# Nanobody design against bacterial ACR

ACR is a bacterial protein, and the sequence used here may be just one of its domains.

Target: MKLINITNGAVLANMVQIADDFKTRLKGLIGRGGLKSDEALIIRPCKSVHTCFMRFPIDVIFLNEDLYILRIIENIQPYRFSPIVAGSRMVIEMPAGRLAATLTGVGHRIKLL

The site combined a strand running from Arg71 to Ile76, a helical stretch from Leu99 to Thr102, and neighbouring loops. It offered hydrophobic side chains, exposed backbone and the acidic Glu74.

Starting nanobody: QVQLQESGGGLVQAGGSLRLSCAASGRTLSTYSAGWFRQAPGKEREFVATITDNGDSTYYTDSVKGRFTISRDNAKNTVYLQMNSLKPDDTAVYYCAARIRPSYSSIYSDQVFYWGQGTQVTVSS

Folding the sequences together gives this model.
């Protein structure tokens, strides 16, 4: 499964995990030592994130139901909380720096393949 | 405003090499991530390579890995794409892009993007 920025054609991730049940959504990336450079976690439904008990920073995008990026938090450190993002239907978490490396920004559209 | 100017395109035989340059200029230059994208006639724009603002990470599409090298010279505000072992399938207009993060304290980040006009690369068999 791939995540693609269809606005610019860049590949965000080639290894995608989905957290769409209560247990996996609550756990997120807790207990992990990191993410591979092409790895992503989708959390859905989701309107806010926290990084409590995480051991590494991440990049986070908030997506509406049409998969447009509403908000971006880059390099969010462990033990932080986001505000609730109105209109967000899901969140994608990626290694810190991935959004810069793929030239991704607010208003871009994502596709799962 | 930032202006991006690509150069170095042209006609080359298969197996040959070209080096593309993307010079950034403007009154408000800051650190920026950059990349190369390409578009062949009748096809969608395709990611080729990107480089982080300090040059410590590079990413390539699979079809160019081992053949293309992206690099940068921040003293000159220039990003390069060295293209070796060129194939006819590499024929496209190559575009440079820059992603500039405005410096403002916020948990959210907003980005400003700039694109060049493109430079033609044609690889003949």
């Amino acid at each position: 499964m791939k995540l693609i920025n269809i606005t610019n054609g860049a590949v965000l991730a080639n290894m995608v995990q989905i957290a769409d049940d209560f247990k996996t959504r609550l756990k997120g990336l807790i207990g992990r030592g990191g993410l591979k450079s092409d790895e992503a976690l989708i959390i859905r439904p989701c309107k806010s994130v926290h990084t409590c008990f995480m051991r590494f920073p991440i990049d986070v995008i908030f997506l509406n139901e049409d998969l447009y990026i509403l908000r971006i938090i880059e390099n969010i450190q462990p033990y932080r909380f986001s505000p609730i993002v109105a209109g967000s239907r899901m969140v994608i978490e990626m290694p810190a720096g991935r959004l810069a490396a793929t030239l991704t920004g607010v208003g871009h559209r994502i596709k799962l393949l | 405003q930032v202006q991006l100017q690509e150069s170095g395109g042209g006609l080359v035989q298969a197996g040959g090499s070209l080096r593309l340059s993307c010079a950034a200029s403007g009154r408000t230059l800051s650190t920026y991530s950059a990349g190369w994208f390409r578009q062949a006639p009748g096809k969608e724009r395709e990611f080729v390579a990107t480089i982080t603002d300090n040059g410590d990470s590079t990413y390539y599409t699979d079809s160019v890995k081992g053949r293309f090298t992206i690099s940068r010279d921040n003293a000159k505000n220039t990003v390069y794409l060295q293209m070796n072992s060129l194939k006819p399938d590499d024929t496209a207009v190559y575009y440079c892009a820059a992603r500039i993060r405005p410096s403002y304290s916020s948990i959210y980040s907003d980005q400003v993007f700039y694109w060049g006009q493109g430079t033609q690369v044609t690889v003949s068999s």

Numbering is sequential along each chain, not by an antibody scheme. All structures and binding changes are computational predictions rather than observations. Every change was made in the binder, and each mutant was compared with the parent, the best design up to that point.

## Glycine 35 to proline, arginine 99 to lysine, arginine 101 to proline, isoleucine 107 to methionine

This mutant ranked far below the parent for predicted binding and could not be placed reliably. In CDR3, Arg99 had formed a salt bridge with target Glu74 and a hydrogen bond to target Thr104's backbone. Lysine may not manage both, though either proline could also have distorted the binder.

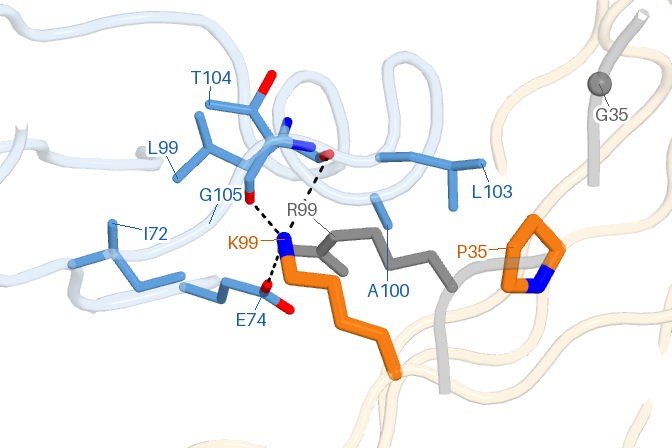
Binder arginine 99 to lysine and glycine 35 to proline near target Glu74 and Leu103, with old side chains gray, new ones orange and target residues blue. Only one of the repeated predictions is pictured each time, with dashes for its possible hydrogen bonds; the text counts only contacts that most of the models share.

## Isoleucine 100 to leucine, tyrosine 108 to proline

Affinity was estimated to be far lower, with no dependable pose. Both positions lay in CDR3. Ile100 had no stable contact, but Tyr108 had covered target Arg71, Ile73, Pro83 and Val85, so this pose probably relied on its ring.

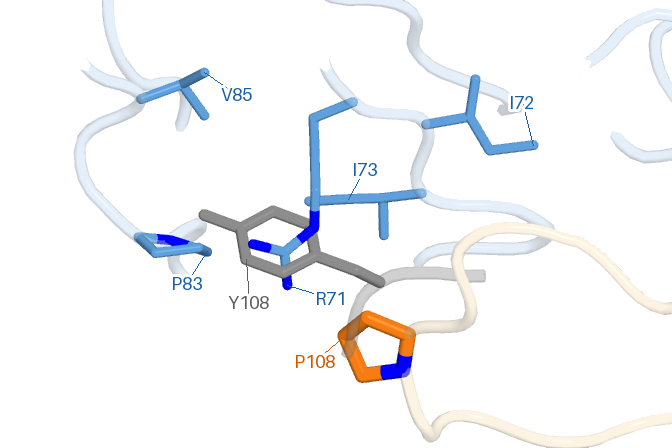
Binder tyrosine 108 to proline near target Arg71, Ile73 and Pro83.

## Arginine 99 to asparagine, tyrosine 108 to valine, serine 109 to arginine, glutamine 111 to asparagine

With these CDR3 changes, predicted binding declined sharply and placement became uncertain. Arg99, Ser109 and Gln111 had all bonded to target Glu74. Replacing them together plausibly dismantled that polar network.

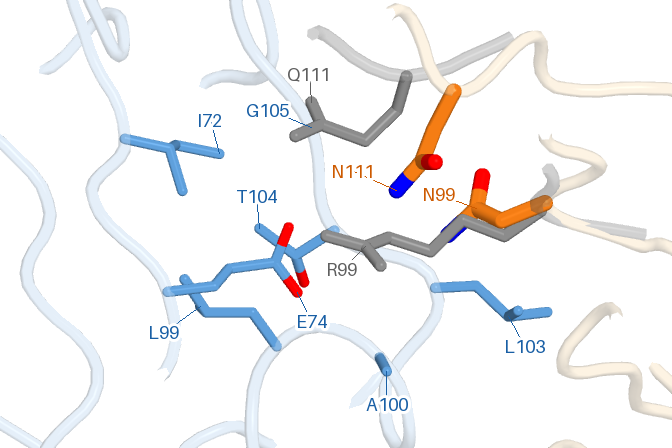
Binder arginine 99 and glutamine 111 to asparagine, overlaid on the parent's pose near target Glu74 and Thr104.

## Isoleucine 107 to aspartate, tyrosine 108 to proline

The mutant ranked far lower for predicted binding and lacked a credible pose. Both original residues had rested on target Ile73 and Pro83, a hydrophobic patch unlikely to welcome aspartate's charge.

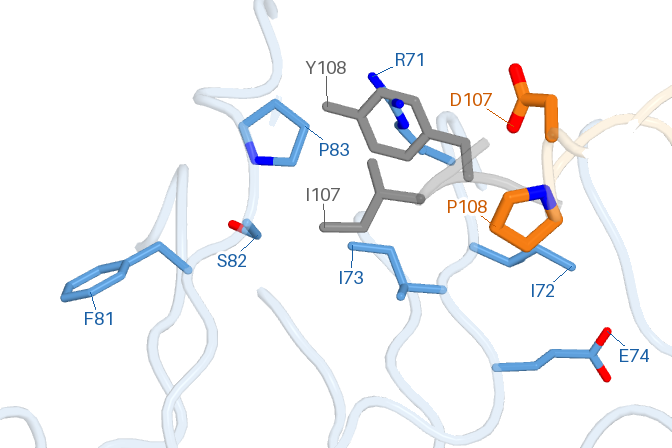
Binder isoleucine 107 to aspartate and tyrosine 108 to proline near target Ile73 and Pro83.

## Arginine 99 to aspartate, isoleucine 107 to methionine

Estimated affinity fell far below the parent's, and no reliable complex emerged. Aspartate put a negative charge where arginine had paired with target Glu74, a likelier problem than the still hydrophobic methionine.

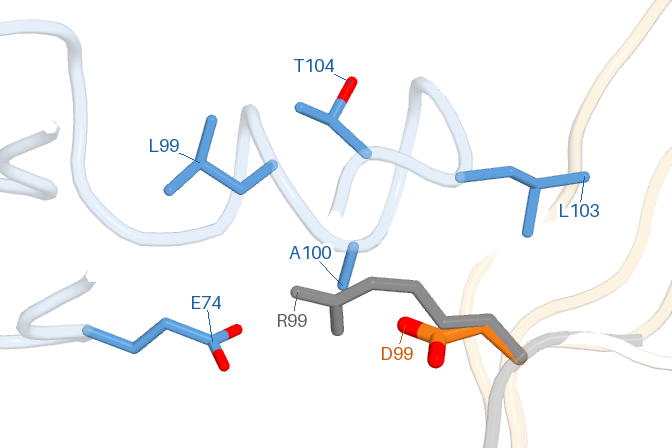
Binder arginine 99 to aspartate, overlaid on the parent's pose near target Glu74.

## Serine 33 to aspartate, tyrosine 108 to tryptophan, serine 109 to tyrosine, glutamine 111 to leucine

Modelled binding deteriorated greatly, leaving the pose unresolved. Ser33 in CDR1 had touched target Ala100, while Ser109 and Gln111 had hydrogen-bonded to target Glu74. Leucine cannot supply that bond, and the larger rings may have crowded the strand.

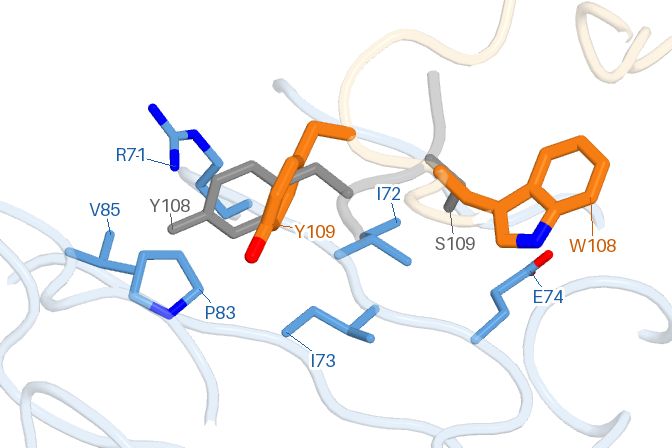
Binder tyrosine 108 to tryptophan and serine 109 to tyrosine near target Ile72, Ile73 and Glu74.

## Alanine 34 to serine, arginine 101 to lysine

This mutant ranked below the parent for predicted binding. CDR1 position 34 grazed target Leu103 either way. Lys101 lost arginine's faint contact with target Glu74, while binder Ser109 gained a bond to that residue's backbone. These small differences did not clearly explain the decline.

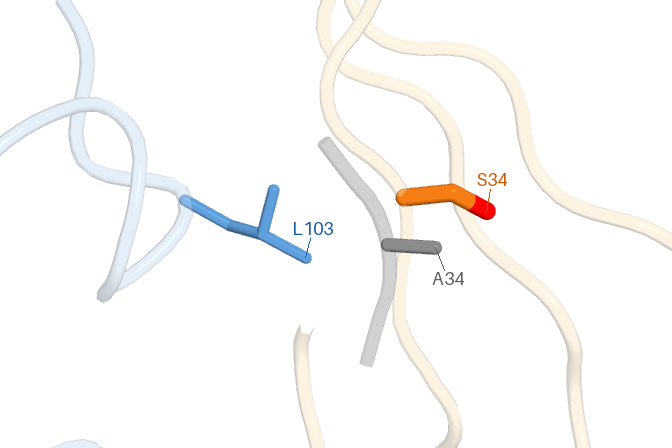
Binder alanine 34 to serine beside target Leu103.

## Tyrosine 108 to arginine, phenylalanine 113 to leucine

Affinity was estimated to be much lower, without a trustworthy pose. Two CDR3 rings disappeared, including Phe113, which had lain against target Leu103, Thr104, Gly105 and His108. Arg108 might also have repelled target Arg71, but the effects could not be separated.

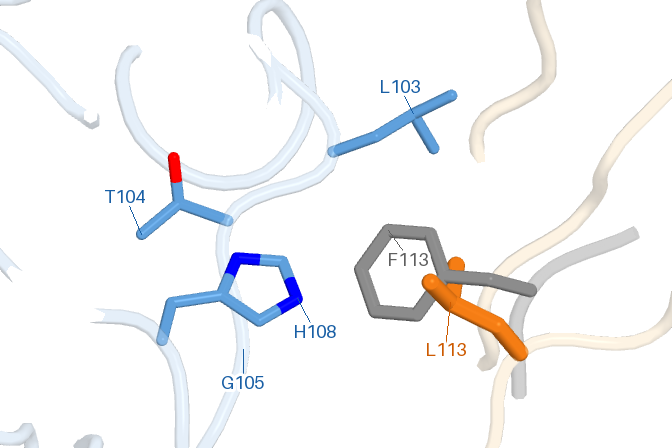
Binder phenylalanine 113 to leucine near target Leu103 and His108.

## Proline 102 to serine, phenylalanine 113 to valine

Predicted binding improved greatly, and this mutant became the parent. In CDR3, Pro102 had made no lasting contact, whereas Ser102 touched target Ile72 and hydrogen-bonded to target Glu74 through both backbone and side chain. Proline can donate neither bond.

Val113 retained only target His108. The pose shifted, bringing binder Tyr104 onto target Ile73 and leaving binder Tyr108 against target Val106. A freer loop and a smaller side chain may both have helped.

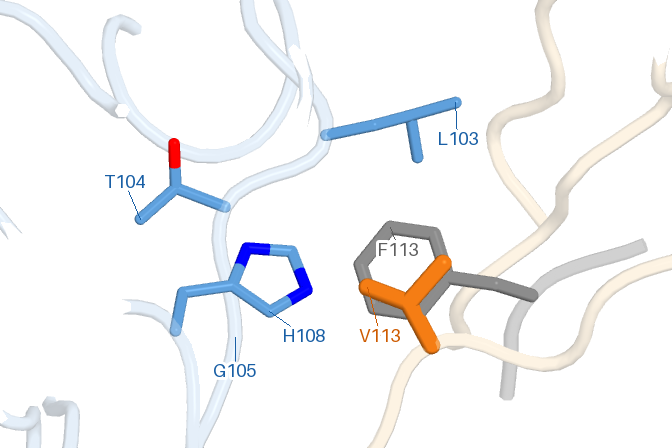
Binder phenylalanine 113 to valine near target Leu103 and His108.

## Threonine 31 to asparagine, tyrosine 108 to proline

Against the new parent, this mutant ranked far lower for predicted binding and had no convincing pose. Thr31 in CDR1 had no regular contact, and Tyr108 had only target Val106 to lose, so contacts alone explained little.

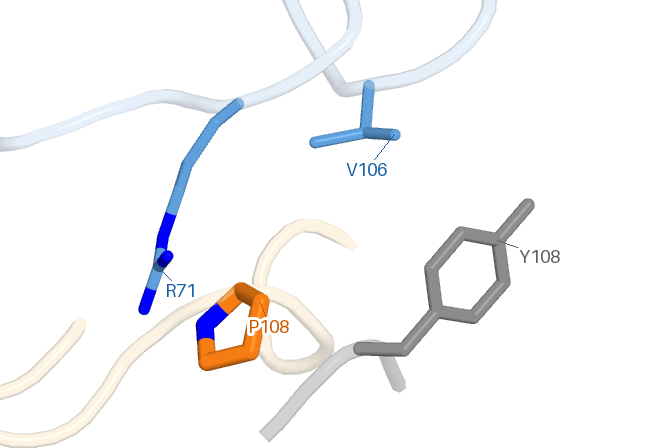
Binder tyrosine 108 to proline near target Arg71 and Val106.

## Serine 33 to histidine, threonine 52 to leucine, tyrosine 108 to proline, valine 112 to arginine

Estimated affinity exceeded the parent's, and all four changes were carried forward. His33 and CDR2's Leu52 both packed against target Ala100, which their smaller predecessors had at most brushed. Pro108 met target Arg71, while Arg112 only skimmed target Val106.

Binder Tyr104 gained a hydrogen bond to target Phe81's backbone, although binder Ser102 lost one to target Glu74. Better coverage of Ala100 plausibly helped, and the effect of proline at 108 evidently depended on the accompanying changes.

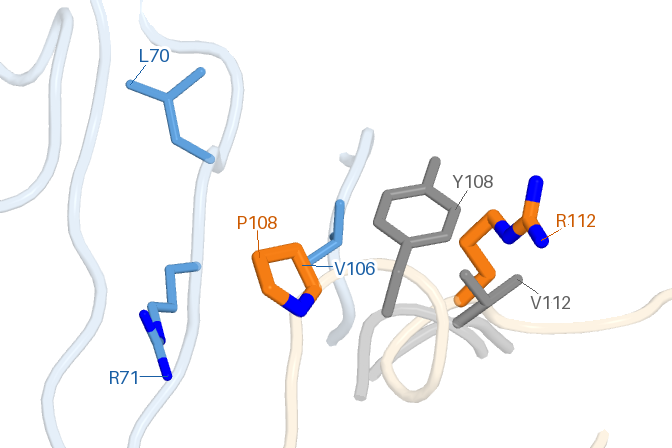
Binder tyrosine 108 to proline and valine 112 to arginine near target Arg71 and Val106.

## Leucine 29 to isoleucine, isoleucine 100 to leucine

Modelled binding improved, making this the next parent. Neither position, in CDR1 and CDR3 respectively, held a target contact before or after. Elsewhere, binder Tyr104 and Ile107 settled against target Ile73, and Tyr104 replaced binder Ser102 in backbone bonding to target Glu74. The benefit probably came indirectly, through loop shape.

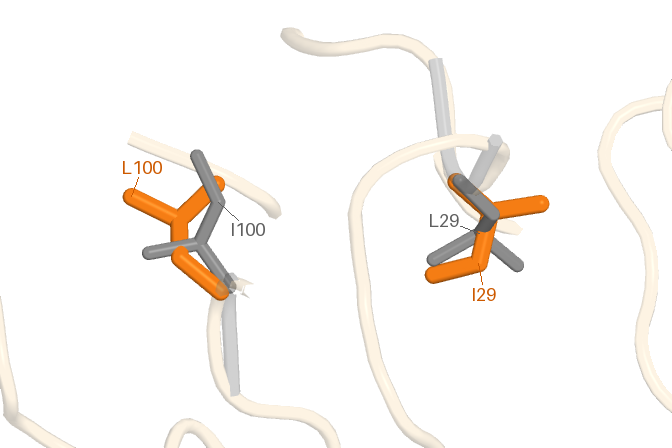
Binder leucine 29 to isoleucine and isoleucine 100 to leucine, with no target residue near enough to draw.

## Threonine 50 to isoleucine, tyrosine 104 to glutamate

The mutant ranked far lower for predicted binding and adopted a different pose. CDR2's Thr50 had hydrogen-bonded to target Ala101's backbone, whereas isoleucine merely packed on target Ala100. Tyr104 had covered target Ile73, Ile76 and Arg80 and bonded to the backbone of target Glu74 and Phe81. Glutamate only grazed target Arg71 and Ile72. Either loss could have mattered.

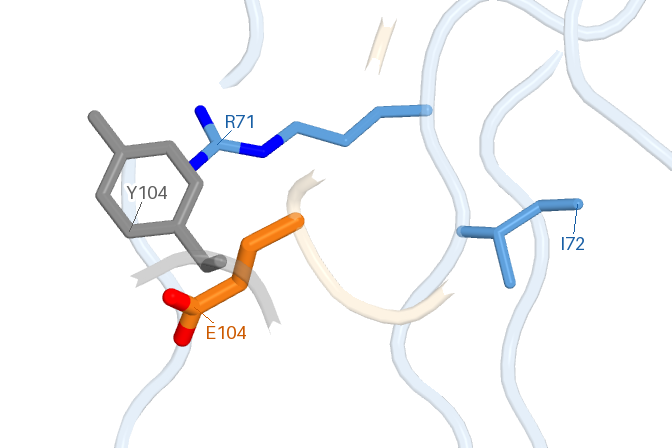
Binder tyrosine 104 to glutamate near target Arg71 and Ile72, with the parent overlaid on the new pose.

## Arginine 99 to glutamate, serine 103 to glycine

Affinity was estimated to be far weaker, with no secure placement. Ser103 in CDR3 had scarcely reached target Glu74, so turning Arg99's salt bridge into a pairing of like charges seemed the likelier cause.

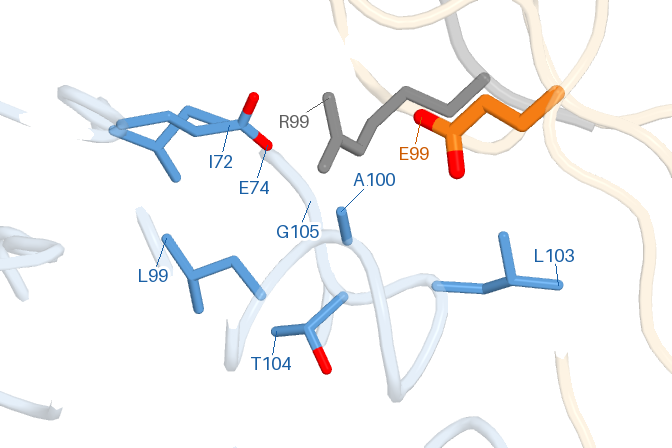
Binder arginine 99 to glutamate near target Glu74 and Thr104.

## Leucine 52 to threonine, serine 106 to proline

Predicted binding declined. Thr52 kept little of leucine's contact with target Ala100, and CDR3's Pro106 added only a glancing touch on target Arg71. Binder Tyr104 also lost its backbone bond to target Glu74, and binder Ile107 left target Ile73. Thinner packing and a rearranged loop may both have contributed.

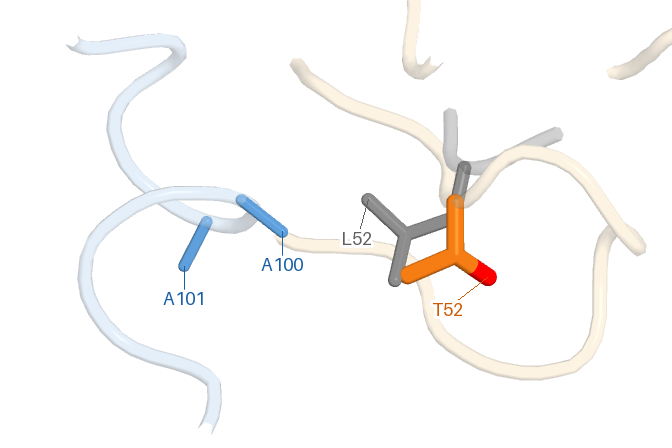
Binder leucine 52 to threonine near target Ala100 and Ala101.

## Alanine 34 to glycine, tyrosine 104 to valine

This mutant ranked lower for predicted binding. Position 34 still just brushed target Leu103. Val104 kept target Ile73 but lost tyrosine's other contacts, suggesting that hydrophobicity could not replace the ring's reach and hydroxyl. New bonds from binder His33 and Ser102 to target Glu74 apparently did not compensate.

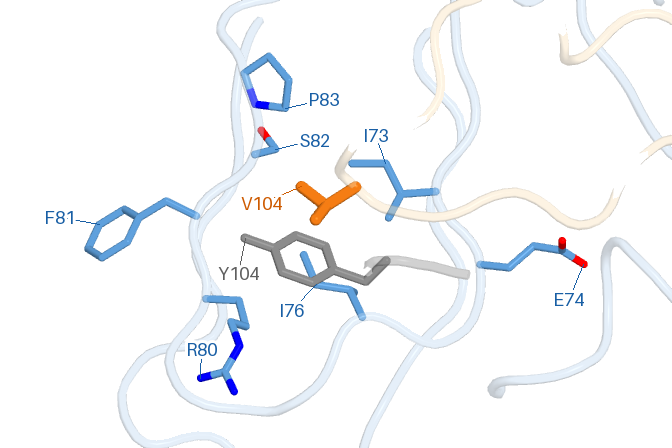
Binder tyrosine 104 to valine near target Ile73, Ile76, Arg80 and Phe81.

## Arginine 99 to glutamine, serine 103 to methionine

Estimated affinity was far below the parent's, and the pose was undetermined. Neutral glutamine could not preserve the salt bridge to target Glu74, although added bulk at position 103 may also have interfered.

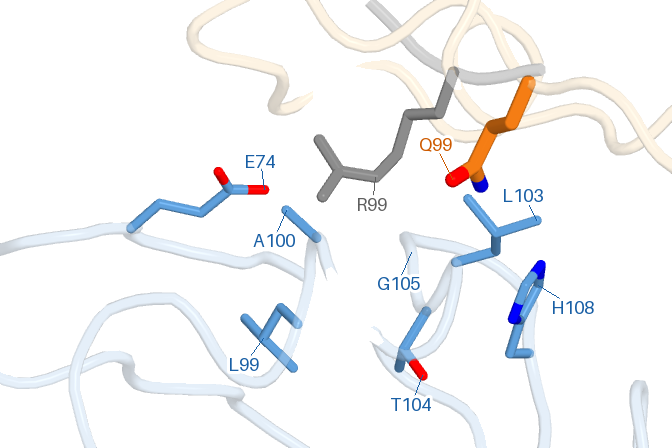
Binder arginine 99 to glutamine near target Glu74 and Thr104.

## Final design and target preferences

The best design carried Ile29, His33, Leu52, Leu100, Ser102, Pro108, Arg112 and Val113. Its predicted binding was far better than at the start, and its interface was modelled with confidence.

Final nanobody: QVQLQESGGGLVQAGGSLRLSCAASGRTISTYHAGWFRQAPGKEREFVATILDNGDSTYYTDSVKGRFTISRDNAKNTVYLQMNSLKPDDTAVYYCAARLRSSYSSIPSDQRVYWGQGTQVTVSS

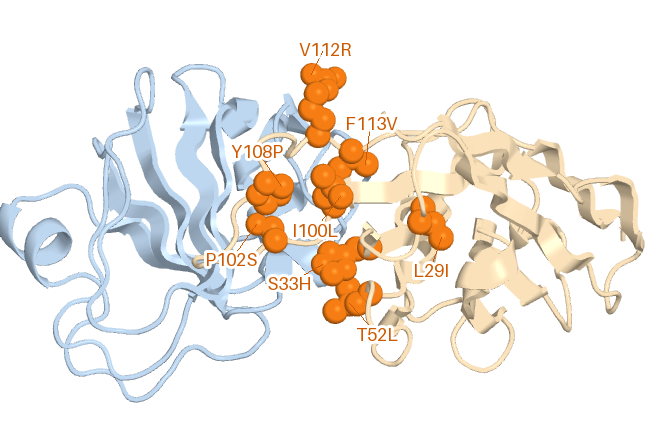
The final complex, with target pale blue, binder pale orange and side chains differing from the start as orange spheres.

The predictions favor arginine at binder position 99, bridging target Glu74 and the backbone of target Thr104. Every mutant replacing it fared far worse, though each carried other changes. They also favor binder Tyr104 and Ile107 along the hydrophobic patch around target Ile73, with Gln111 bonding to the backbone of target Ile72 and Val106. Compact Val113 suited target Leu103 and His108.

At the target helix, the favored binder residues were His33 and Leu52 covering Ala100, and Thr50 offering a hydroxyl to Ala101's backbone. The binder's framework residues Phe37, Arg45, Phe47 and Trp115 met the target loop from Asn8 to Ala10 but were never varied.

The predictions argue against acidic residues at binder positions 99, 104 and 107, and against shrinking Tyr104 or Leu52. Proline at 108 was acceptable only in one combination, so it should not be assumed to transfer to another design.